Reading the interface of a minibinder for a bacterial transcriptional regulator

The starting design is a 71-residue minibinder that lays two helices against a largely helical bacterial protein, an HTH-type transcriptional regulator.

Target: MSKTEILNEEFSRFAGELAESFSFNRSIGQIYGLLYLSSEPLSLDQLSASLHMSKGNVSMNLKILRYWGAVQQVTGKSNRKDYYKANQNIKEVALRRFQEGIGRRLDRAEETLNRLLLTNDQNPDVAISPEAKRKLKELQSMVSGGRKALELIPKFIGFVTK

Starting design: SEEEAEEALAAAKYIRRALTRYLDLLEEMLEEAEEEGDEEEAEELREEIRETRRSIATISFFISMFERALQ

The predicted pose of the binder on its target:
């Protein structure tokens, strides 16, 4: 392997670790990272070989990356193979993924709080204290407010990514 | 605009506070599940705690990035 190929694979591994810390799966970060540093579009076969991932795993994550706008399918030198390249605006990609990841967490929190408050209302003989119920409702309001506040983040994306 | 970017930063900080309070709730629920011996719920709560901690770390990282971008 050339020095460039070794560096690309090492960066891809690092990108996978970053993706995992941002609540991505590791494979998606490795695929994006390798494509980001590549001077040429890569095929599914090349990604599978370079990252030691099954073709099915690569294909599934490429569909996700394309949905996010992080990767584009392009025409390579072979019309019989699909090639892919990364969106080079890494700030936009990271911020969009950040917004989606935080949104999923807030949705989960709202589901948990709704379930706890509904269960308490349906079972009065195991009712929590009025103080505890008030705290849960305050948190529910904060989480709902947080979900609405998340809508403001795309304004910053436009500022940073111009 | 820079004003809109400052609003987004404030929103990120608000979200971090909400997730931090949610994490506190999850940790209390985990203690109860462990005391009651409900290992299935305890394991589910440990996974949710792990994910929530990752989200708090992520948003803290982006808050730092936002602050640097606004300097």
């Amino acid at each position: 392997m050339s020095k460039t190929e070794i560096l690309n694979e090492e960066f891809s591994r690092f990108a996978g670790e970053l993706a995992e810390s941002f609540s991505f799966n590791r494979s998606i970060g490795q695929i994006y990272g390798l494509l980001y540093l590549s001077s040429e579009p890569l095929s599914l076969d090349q990604l599978s070989a370079s990252l030691h991932m099954s073709k099915g795993n690569v294909s599934m994550n490429l569909k996700i990356l394309r949905y996010w706008g992080a990767v584009q399918q392009v025409t390579g030198k072979s019309n019989r193979k699909d090639y892919y390249k990364a969106n080079q605006n890494i700030k936009e990609v990271a911020l969009r993924r950040f917004q989606e990841g935080i949104g999923r967490r807030l949705d989960r929190a709202e589901e948990t709080l709704n379930r706890l408050l509904l269960t308490n209302d349906q079972n009065p003989d195991v009712a929590i204290s009025p103080e505890a119920k008030r705290k849960l409702k305050e948190l529910q309001s904060m989480v709902s407010g947080g979900r609405k506040a998340l809508e403001l983040i795309p304004k910053f994306i436009g500022f940073v990514t111009k | 605009s820079e004003e809109e970017a400052e609003e987004a930063l404030a929103a990120a900080k608000y979200i971090r506070r909400a997730l931090t309070r949610y994490l506190d709730l999850l940790e209390e629920m985990l203690e109860e599940a462990e005391e009651e011996g409900d290992e299935e719920e305890a394991e589910e709560l440990r996974e949710e705690i792990r994910e929530t901690r990752r989200s708090i770390a992520t948003i803290s990282f982006f808050i730092s990035m936002f602050e640097r971008a606004l300097q």

The binder's first helix runs along a mostly nonpolar strip, from target Phe159 and Phe156 past Met142 to Leu116. Its second helix covers target Phe98 and forms salt bridges with Arg105 and Arg108. All structures and binding effects here come from computation, not measurement.

1. What follows from changing glutamate 7 to aspartate, glutamate 48 to arginine and serine 55 to alanine? The candidate is predicted to bind far worse and cannot be placed reliably on the target. Binder Glu48 originally pairs with target Arg105 and Arg108, so another arginine there plausibly brings repulsion, though the other edits may contribute.

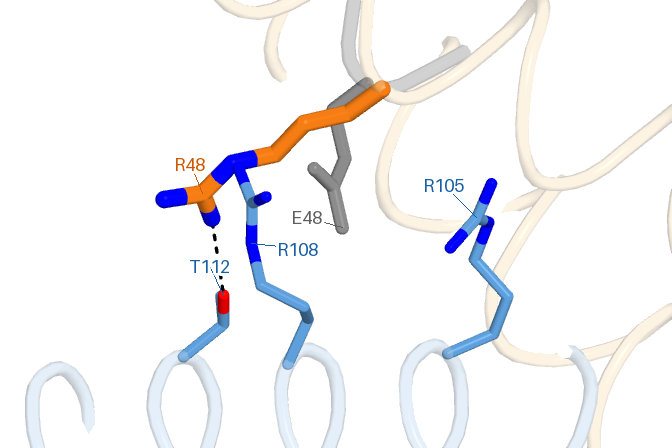
Glutamate 48 to arginine, with the old side chain gray, the new one orange, and target Arg105, Arg108 and Thr112 blue. Dashes in these pictures mark polar contacts in a single prediction; the text follows the consensus of the predictions, so the two can differ.

2. How does the design fare with glutamate 2 to isoleucine and tyrosine 22 to asparagine? It comes out far behind in the prediction, with its position uncertain. Binder Glu2 only grazes the target, whereas Tyr22 rests on target Ala109 and Thr112 and hydrogen-bonds to the latter. A short, polar asparagine probably covers that patch poorly.

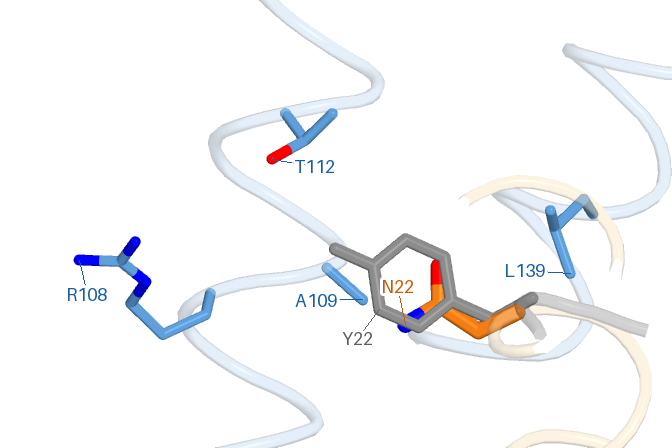
Tyrosine 22 to asparagine, beside target Ala109, Thr112 and Leu139.

3. What about alanine 11 to tyrosine with leucine 25 to asparagine? The predicted loss is large, and no dependable arrangement emerges. Binder Ala11 fits against target Ala149 and Leu152, where tyrosine may lack room. Binder Leu25 meets target Leu136 and Leu139, oily partners for a polar amide. Either edit could be responsible.

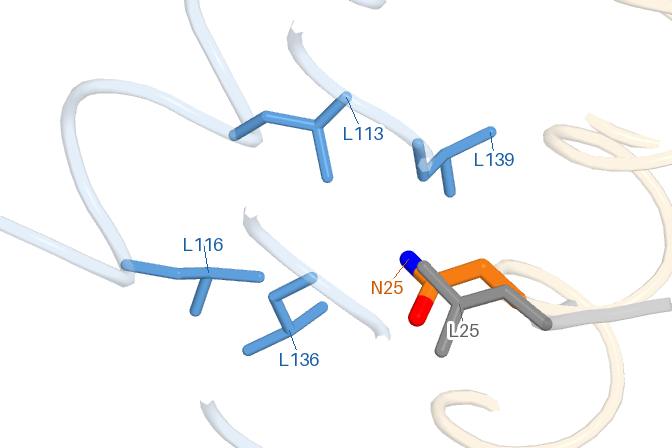
Leucine 25 to asparagine, among target Leu113, Leu116, Leu136 and Leu139.

4. Where do isoleucine 15 to alanine, leucine 25 to methionine and arginine 54 to tyrosine lead? They are predicted to impair binding severely, leaving the complex poorly defined. Binder Ile15 nestles among target Leu106, Gly146, Ala149 and Leu150, and alanine might leave a hollow there. That effect cannot be separated from those of the other edits.

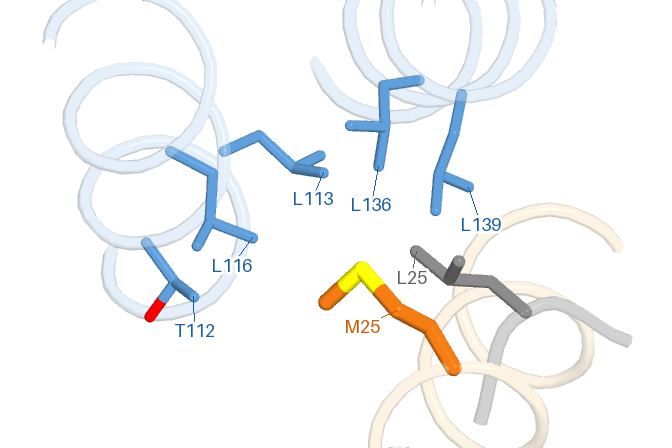
Leucine 25 to methionine, near target Leu116, Leu136 and Leu139.

5. What happens with glutamate 4 to aspartate and alanine 8 to methionine? This candidate comes out ahead in the prediction and replaces the start as the working design. The shorter binder Asp4 loses steady contact with target Lys155, while Met8 keeps target Phe156 but gives up Ile153. Packing is lost elsewhere too, so the contacts do not explain the gain.

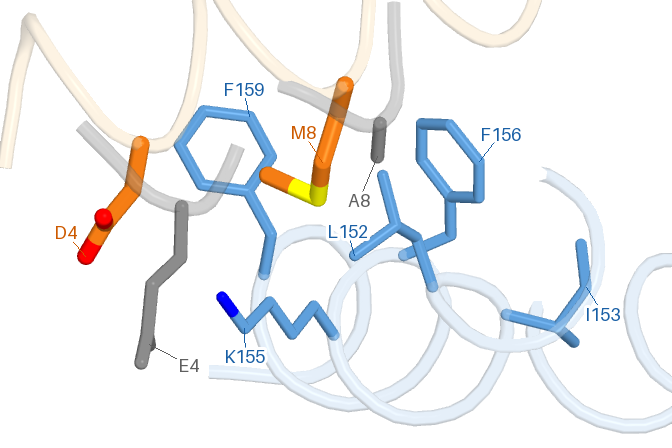
Alanine 8 to methionine and glutamate 4 to aspartate, with target Ile153, Lys155 and Phe156.

6. How do methionine 8 to alanine, methionine 65 to phenylalanine and phenylalanine 66 to alanine play out? The result is a predicted gain, and all three edits carry forward alongside Asp4. On the binder's second helix, Met65 has no steady partner, but Phe65 reaches target Glu10, Phe11, Phe156 and Val160. Binder Ala66 still touches target Phe156, and the restored Ala8 regains target Ile153. Moving the ring along by one residue may suit this aromatic patch, although no edit is tested alone.

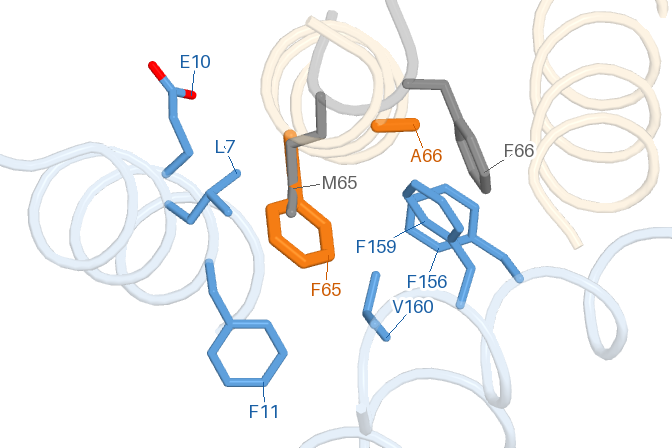
Methionine 65 to phenylalanine and phenylalanine 66 to alanine, with target Glu10, Phe11, Phe156 and Val160.

7. What comes of leucine 19 to glutamine, phenylalanine 62 to tryptophan and phenylalanine 65 to glutamine? The candidate is predicted to bind far worse than the working design. Binder Gln19 hardly reaches target Arg105 and Leu106, which leucine covers, and Gln65 retains only a glancing contact with target Val160. Binder Trp62 keeps target Leu95 and Phe98 but leaves Phe14 and Phe156 for other neighbours. Lost nonpolar packing is a likely cause.

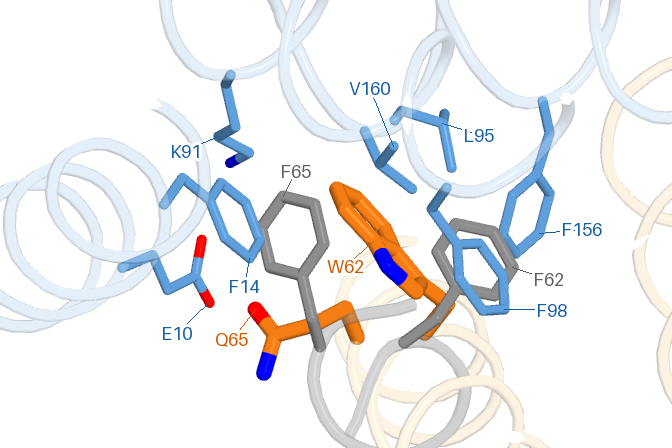
Phenylalanine 62 to tryptophan and phenylalanine 65 to glutamine, with target Phe14, Leu95, Phe98 and Val160.

8. What is the effect of threonine 58 to proline, phenylalanine 61 to valine and phenylalanine 65 to methionine? Predicted binding is about the same, so the working design stays. Binder Pro58 loses the hydrogen bond to target Ser21 but still touches it, and Val61 keeps target Arg13, Phe14 and Glu17. Binder Met65 now lies against target Phe11 and Phe156, suggesting that this site can do without a ring.

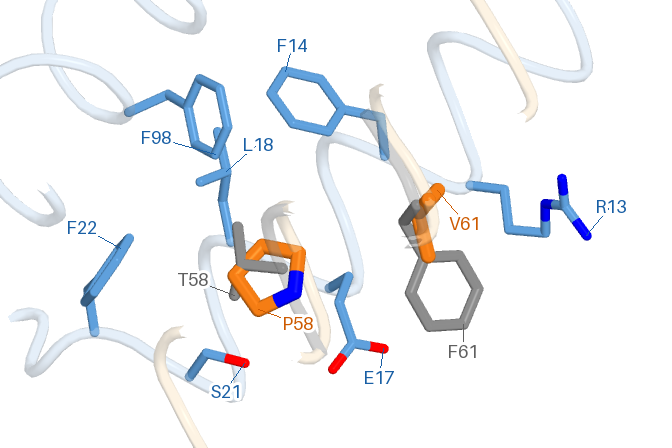
Threonine 58 to proline and phenylalanine 61 to valine, with target Arg13, Phe14, Glu17 and Ser21.

9. How does isoleucine 59 to leucine with phenylalanine 65 to tyrosine compare? The prediction is roughly level, and neither edit is kept. Binder Leu59 meets target Phe98 and Ile102 just as isoleucine does. Binder Tyr65 holds target Glu10, Phe11 and Phe156, though not Val160. Both replacements appear to preserve the main packing.

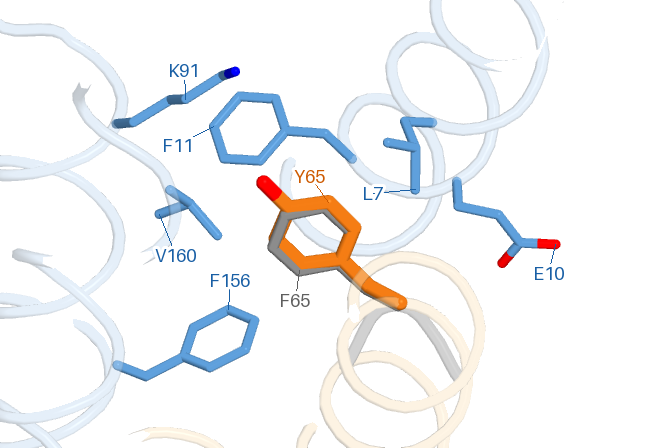
Phenylalanine 65 to tyrosine, near target Glu10, Phe11 and Phe156.

10. What do arginine 21 to glycine, glutamate 48 to phenylalanine and isoleucine 59 to leucine do together? They leave predicted binding essentially unchanged and are set aside. Binder Gly21 loses the salt bridge to target Glu138. Binder Phe48 gives up those to target Arg105 and Arg108 but still leans on Arg108, while binder Glu51 switches its bridge from Arg105 to Arg108. These particular charge pairs therefore seem dispensable.

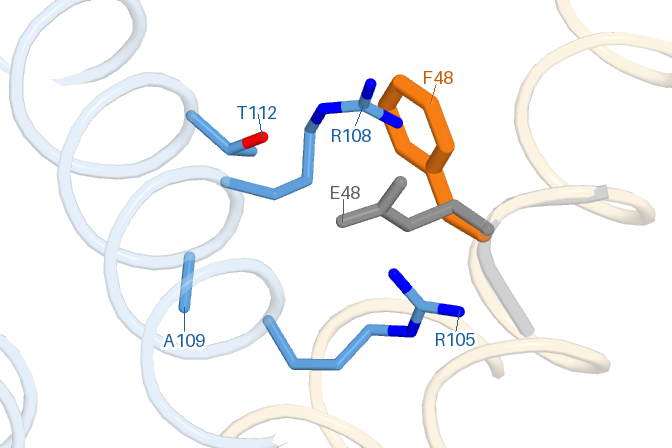
Glutamate 48 to phenylalanine, beside target Arg105 and Arg108.

11. What if the edits are tyrosine 22 to isoleucine and phenylalanine 62 to valine? This candidate comes out behind in the prediction. Binder Ile22 keeps target Ala109 and finds Val143, but loses Thr112 and Leu139. Binder Val62 retains target Phe14 and Phe98 without reaching Leu95 or Phe156. The smaller side chains may underfill either site.

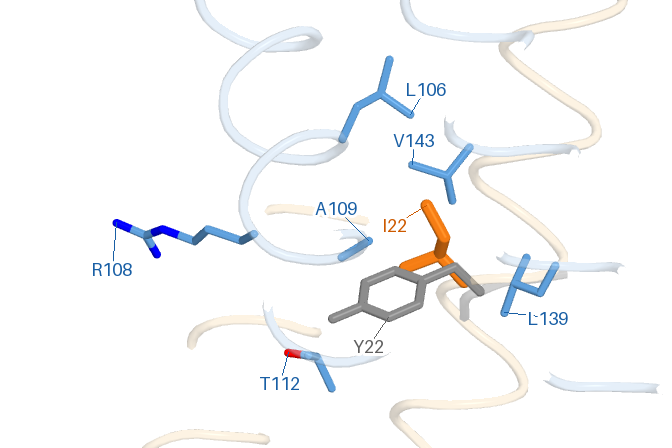
Tyrosine 22 to isoleucine, with target Ala109, Thr112, Leu139 and Val143.

12. Where do glutamate 2 to glutamine, glutamate 7 to aspartate and tyrosine 22 to valine leave the design? It is about even in the prediction, and the working design stands. Binder Gln2 remains peripheral, and Asp7 preserves the salt bridge to target Lys155. Binder Val22 touches target Ala109 and Leu139 without hydrogen-bonding to Thr112. Tolerance of valine here hints that position 62 contributes to the previous candidate's loss.

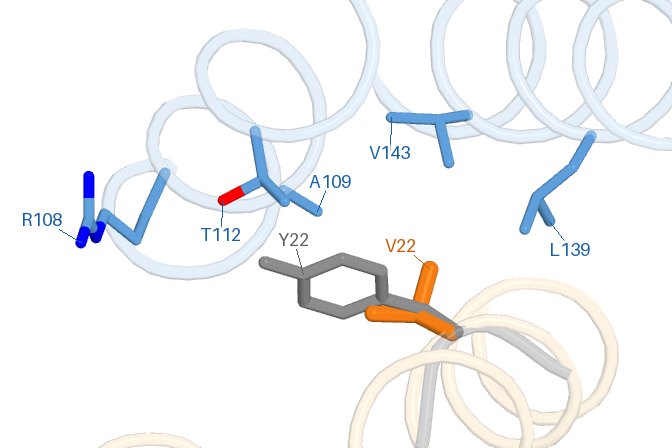
Tyrosine 22 to valine, with target Ala109, Thr112 and Leu139.

13. How does the design respond to glutamate 7 to tryptophan and alanine 66 to tyrosine? It is predicted to bind worse. Binder Trp7 trades the salt bridge with target Lys155 for a faint touch on Leu152. Binder Tyr66 adds target Ile157 and Val160, yet binder Asp4 and Ala8 lose contacts nearby. The missing charge or crowding by the new ring could outweigh the added packing.

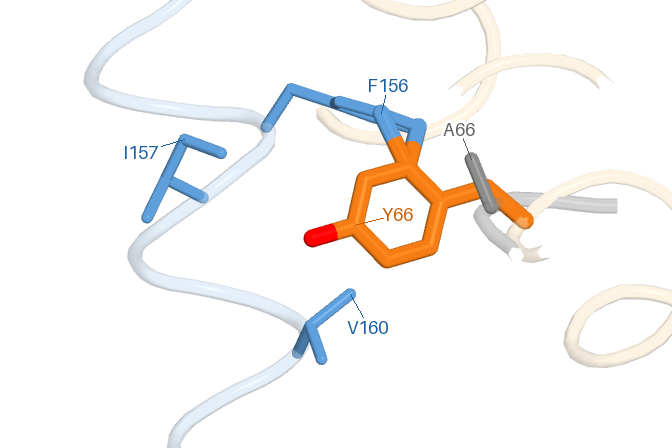
Alanine 66 to tyrosine, against target Phe156, Ile157 and Val160.

14. What results from alanine 8 to asparagine, alanine 12 to threonine and methionine 29 to arginine? A large predicted loss follows. Binder Asn8 keeps target Phe156 but loses Ile153, while binder Thr12 and Arg29 retain their predecessors' neighbours. Binder Asp4 and Glu7 both let go of target Lys155, suggesting that larger polar groups unsettle this end of the first helix. The charge of Arg29 beside target Leu116 may also cost something.

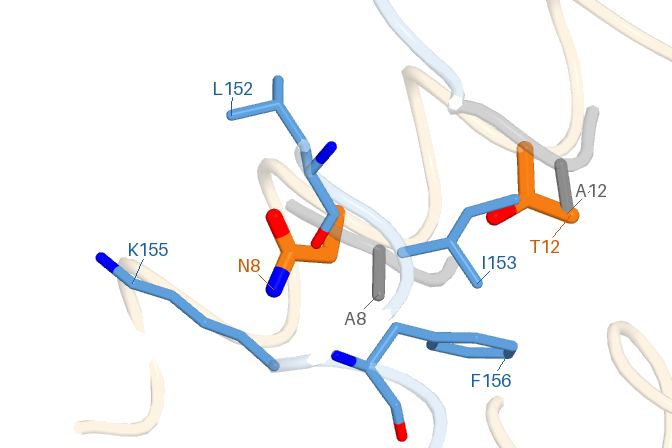
Alanine 8 to asparagine and alanine 12 to threonine, with target Ile153, Lys155 and Phe156.

15. What about alanine 12 to glycine with alanine 18 to threonine? The prediction hardly moves, and the edits are dropped. Binder position 12 only skims target Ile153 either way. Binder Thr18 keeps target Met142 and adds Val143, so there appears to be room for a slightly larger side chain.

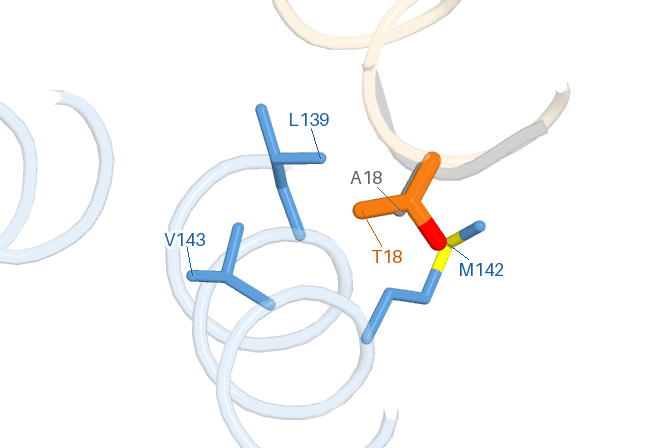
Alanine 18 to threonine, near target Leu139, Met142 and Val143.

16. How do serine 1 to asparagine, glutamate 7 to phenylalanine and isoleucine 59 to valine fare? Together they are predicted to impair binding. Binder Asn1 stays at the fringe, and Val59 still meets target Phe98 and Ile102. Binder Phe7 rests on target Leu152 instead of pairing with Lys155. That lost bridge is again a suspect, though binder Ile15, Leu19 and Tyr22 also shed some packing.

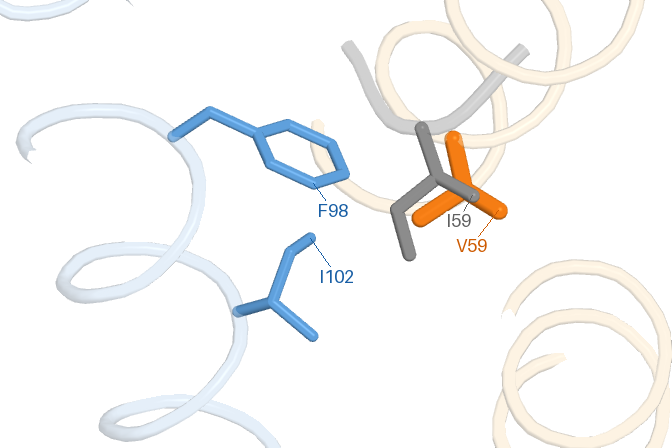
Isoleucine 59 to valine, against target Phe98 and Ile102.

17. What follows from serine 1 to alanine and alanine 18 to serine? Predicted binding holds about steady, and the working design remains. Binder Ala1 only brushes the target. Binder Ser18 stays against target Met142 and adds a hydrogen bond to its backbone, which may merely repay the cost of taking a hydroxyl out of water.

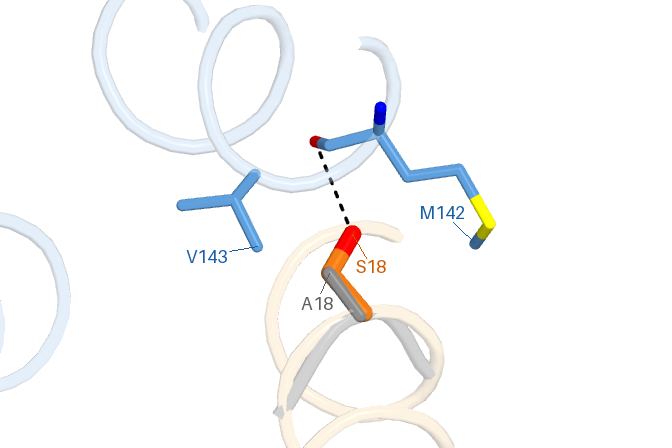
Alanine 18 to serine, beside target Met142 and Val143.

18. What happens with tyrosine 22 to phenylalanine, glutamate 67 to arginine and alanine 69 to serine? The candidate roughly ties in the prediction and is not adopted. Binder Phe22 keeps target Ala109, Thr112 and Leu139 and adds Leu113, again suggesting that tyrosine's hydrogen bond is optional. Binder position 67 still has no steady partner, while Ser69 touches target Phe156 as well as Phe159.

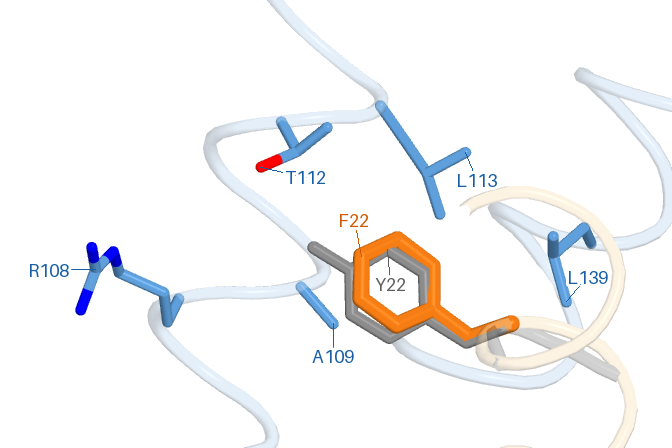
Tyrosine 22 to phenylalanine, with target Ala109, Thr112, Leu113 and Leu139.

The best design overall is candidate 6, which has a confidently modelled interface and is predicted to bind far better than the start. It carries glutamate 4 to aspartate, methionine 65 to phenylalanine and phenylalanine 66 to alanine.

Final design: SEEDAEEALAAAKYIRRALTRYLDLLEEMLEEAEEEGDEEEAEELREEIRETRRSIATISFFISFAERALQ

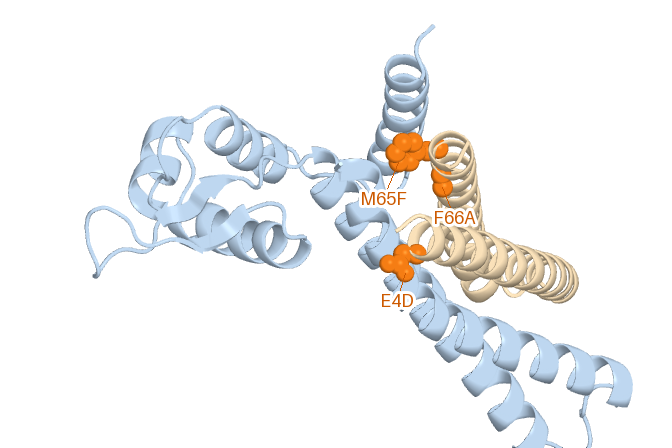
The final complex, with the target pale blue, the binder pale orange and the side chains that differ from the start as orange spheres.

The predictions favor a continuous nonpolar face across both binder helices, though the combined edits make each position's preference an inference. On the first helix, they favor alanines at 8 and 11, close against target Ala149 to Phe156, with methionine also tolerated at 8. Hydrophobic side chains suit binder positions 15, 19, 22 and 25, and at 22 coverage of target Ala109 and Leu139 seems to matter more than a hydrogen bond.

On the second helix, the predictions favor phenylalanine at 62 amid target Phe14, Leu95, Phe98 and Phe156, a large, mostly nonpolar residue at 65 facing target Phe11, and alanine at 66. At the edge of the interface, they favor an acidic binder residue at 7 opposite target Lys155.

The edits to avoid are those that accompany predicted losses: polar amides at binder positions 8, 19, 22, 25 or 65, shrinking 15 or 62, aromatic rings at 7, 11 or 66, and a positive charge at 48 facing the target's arginines.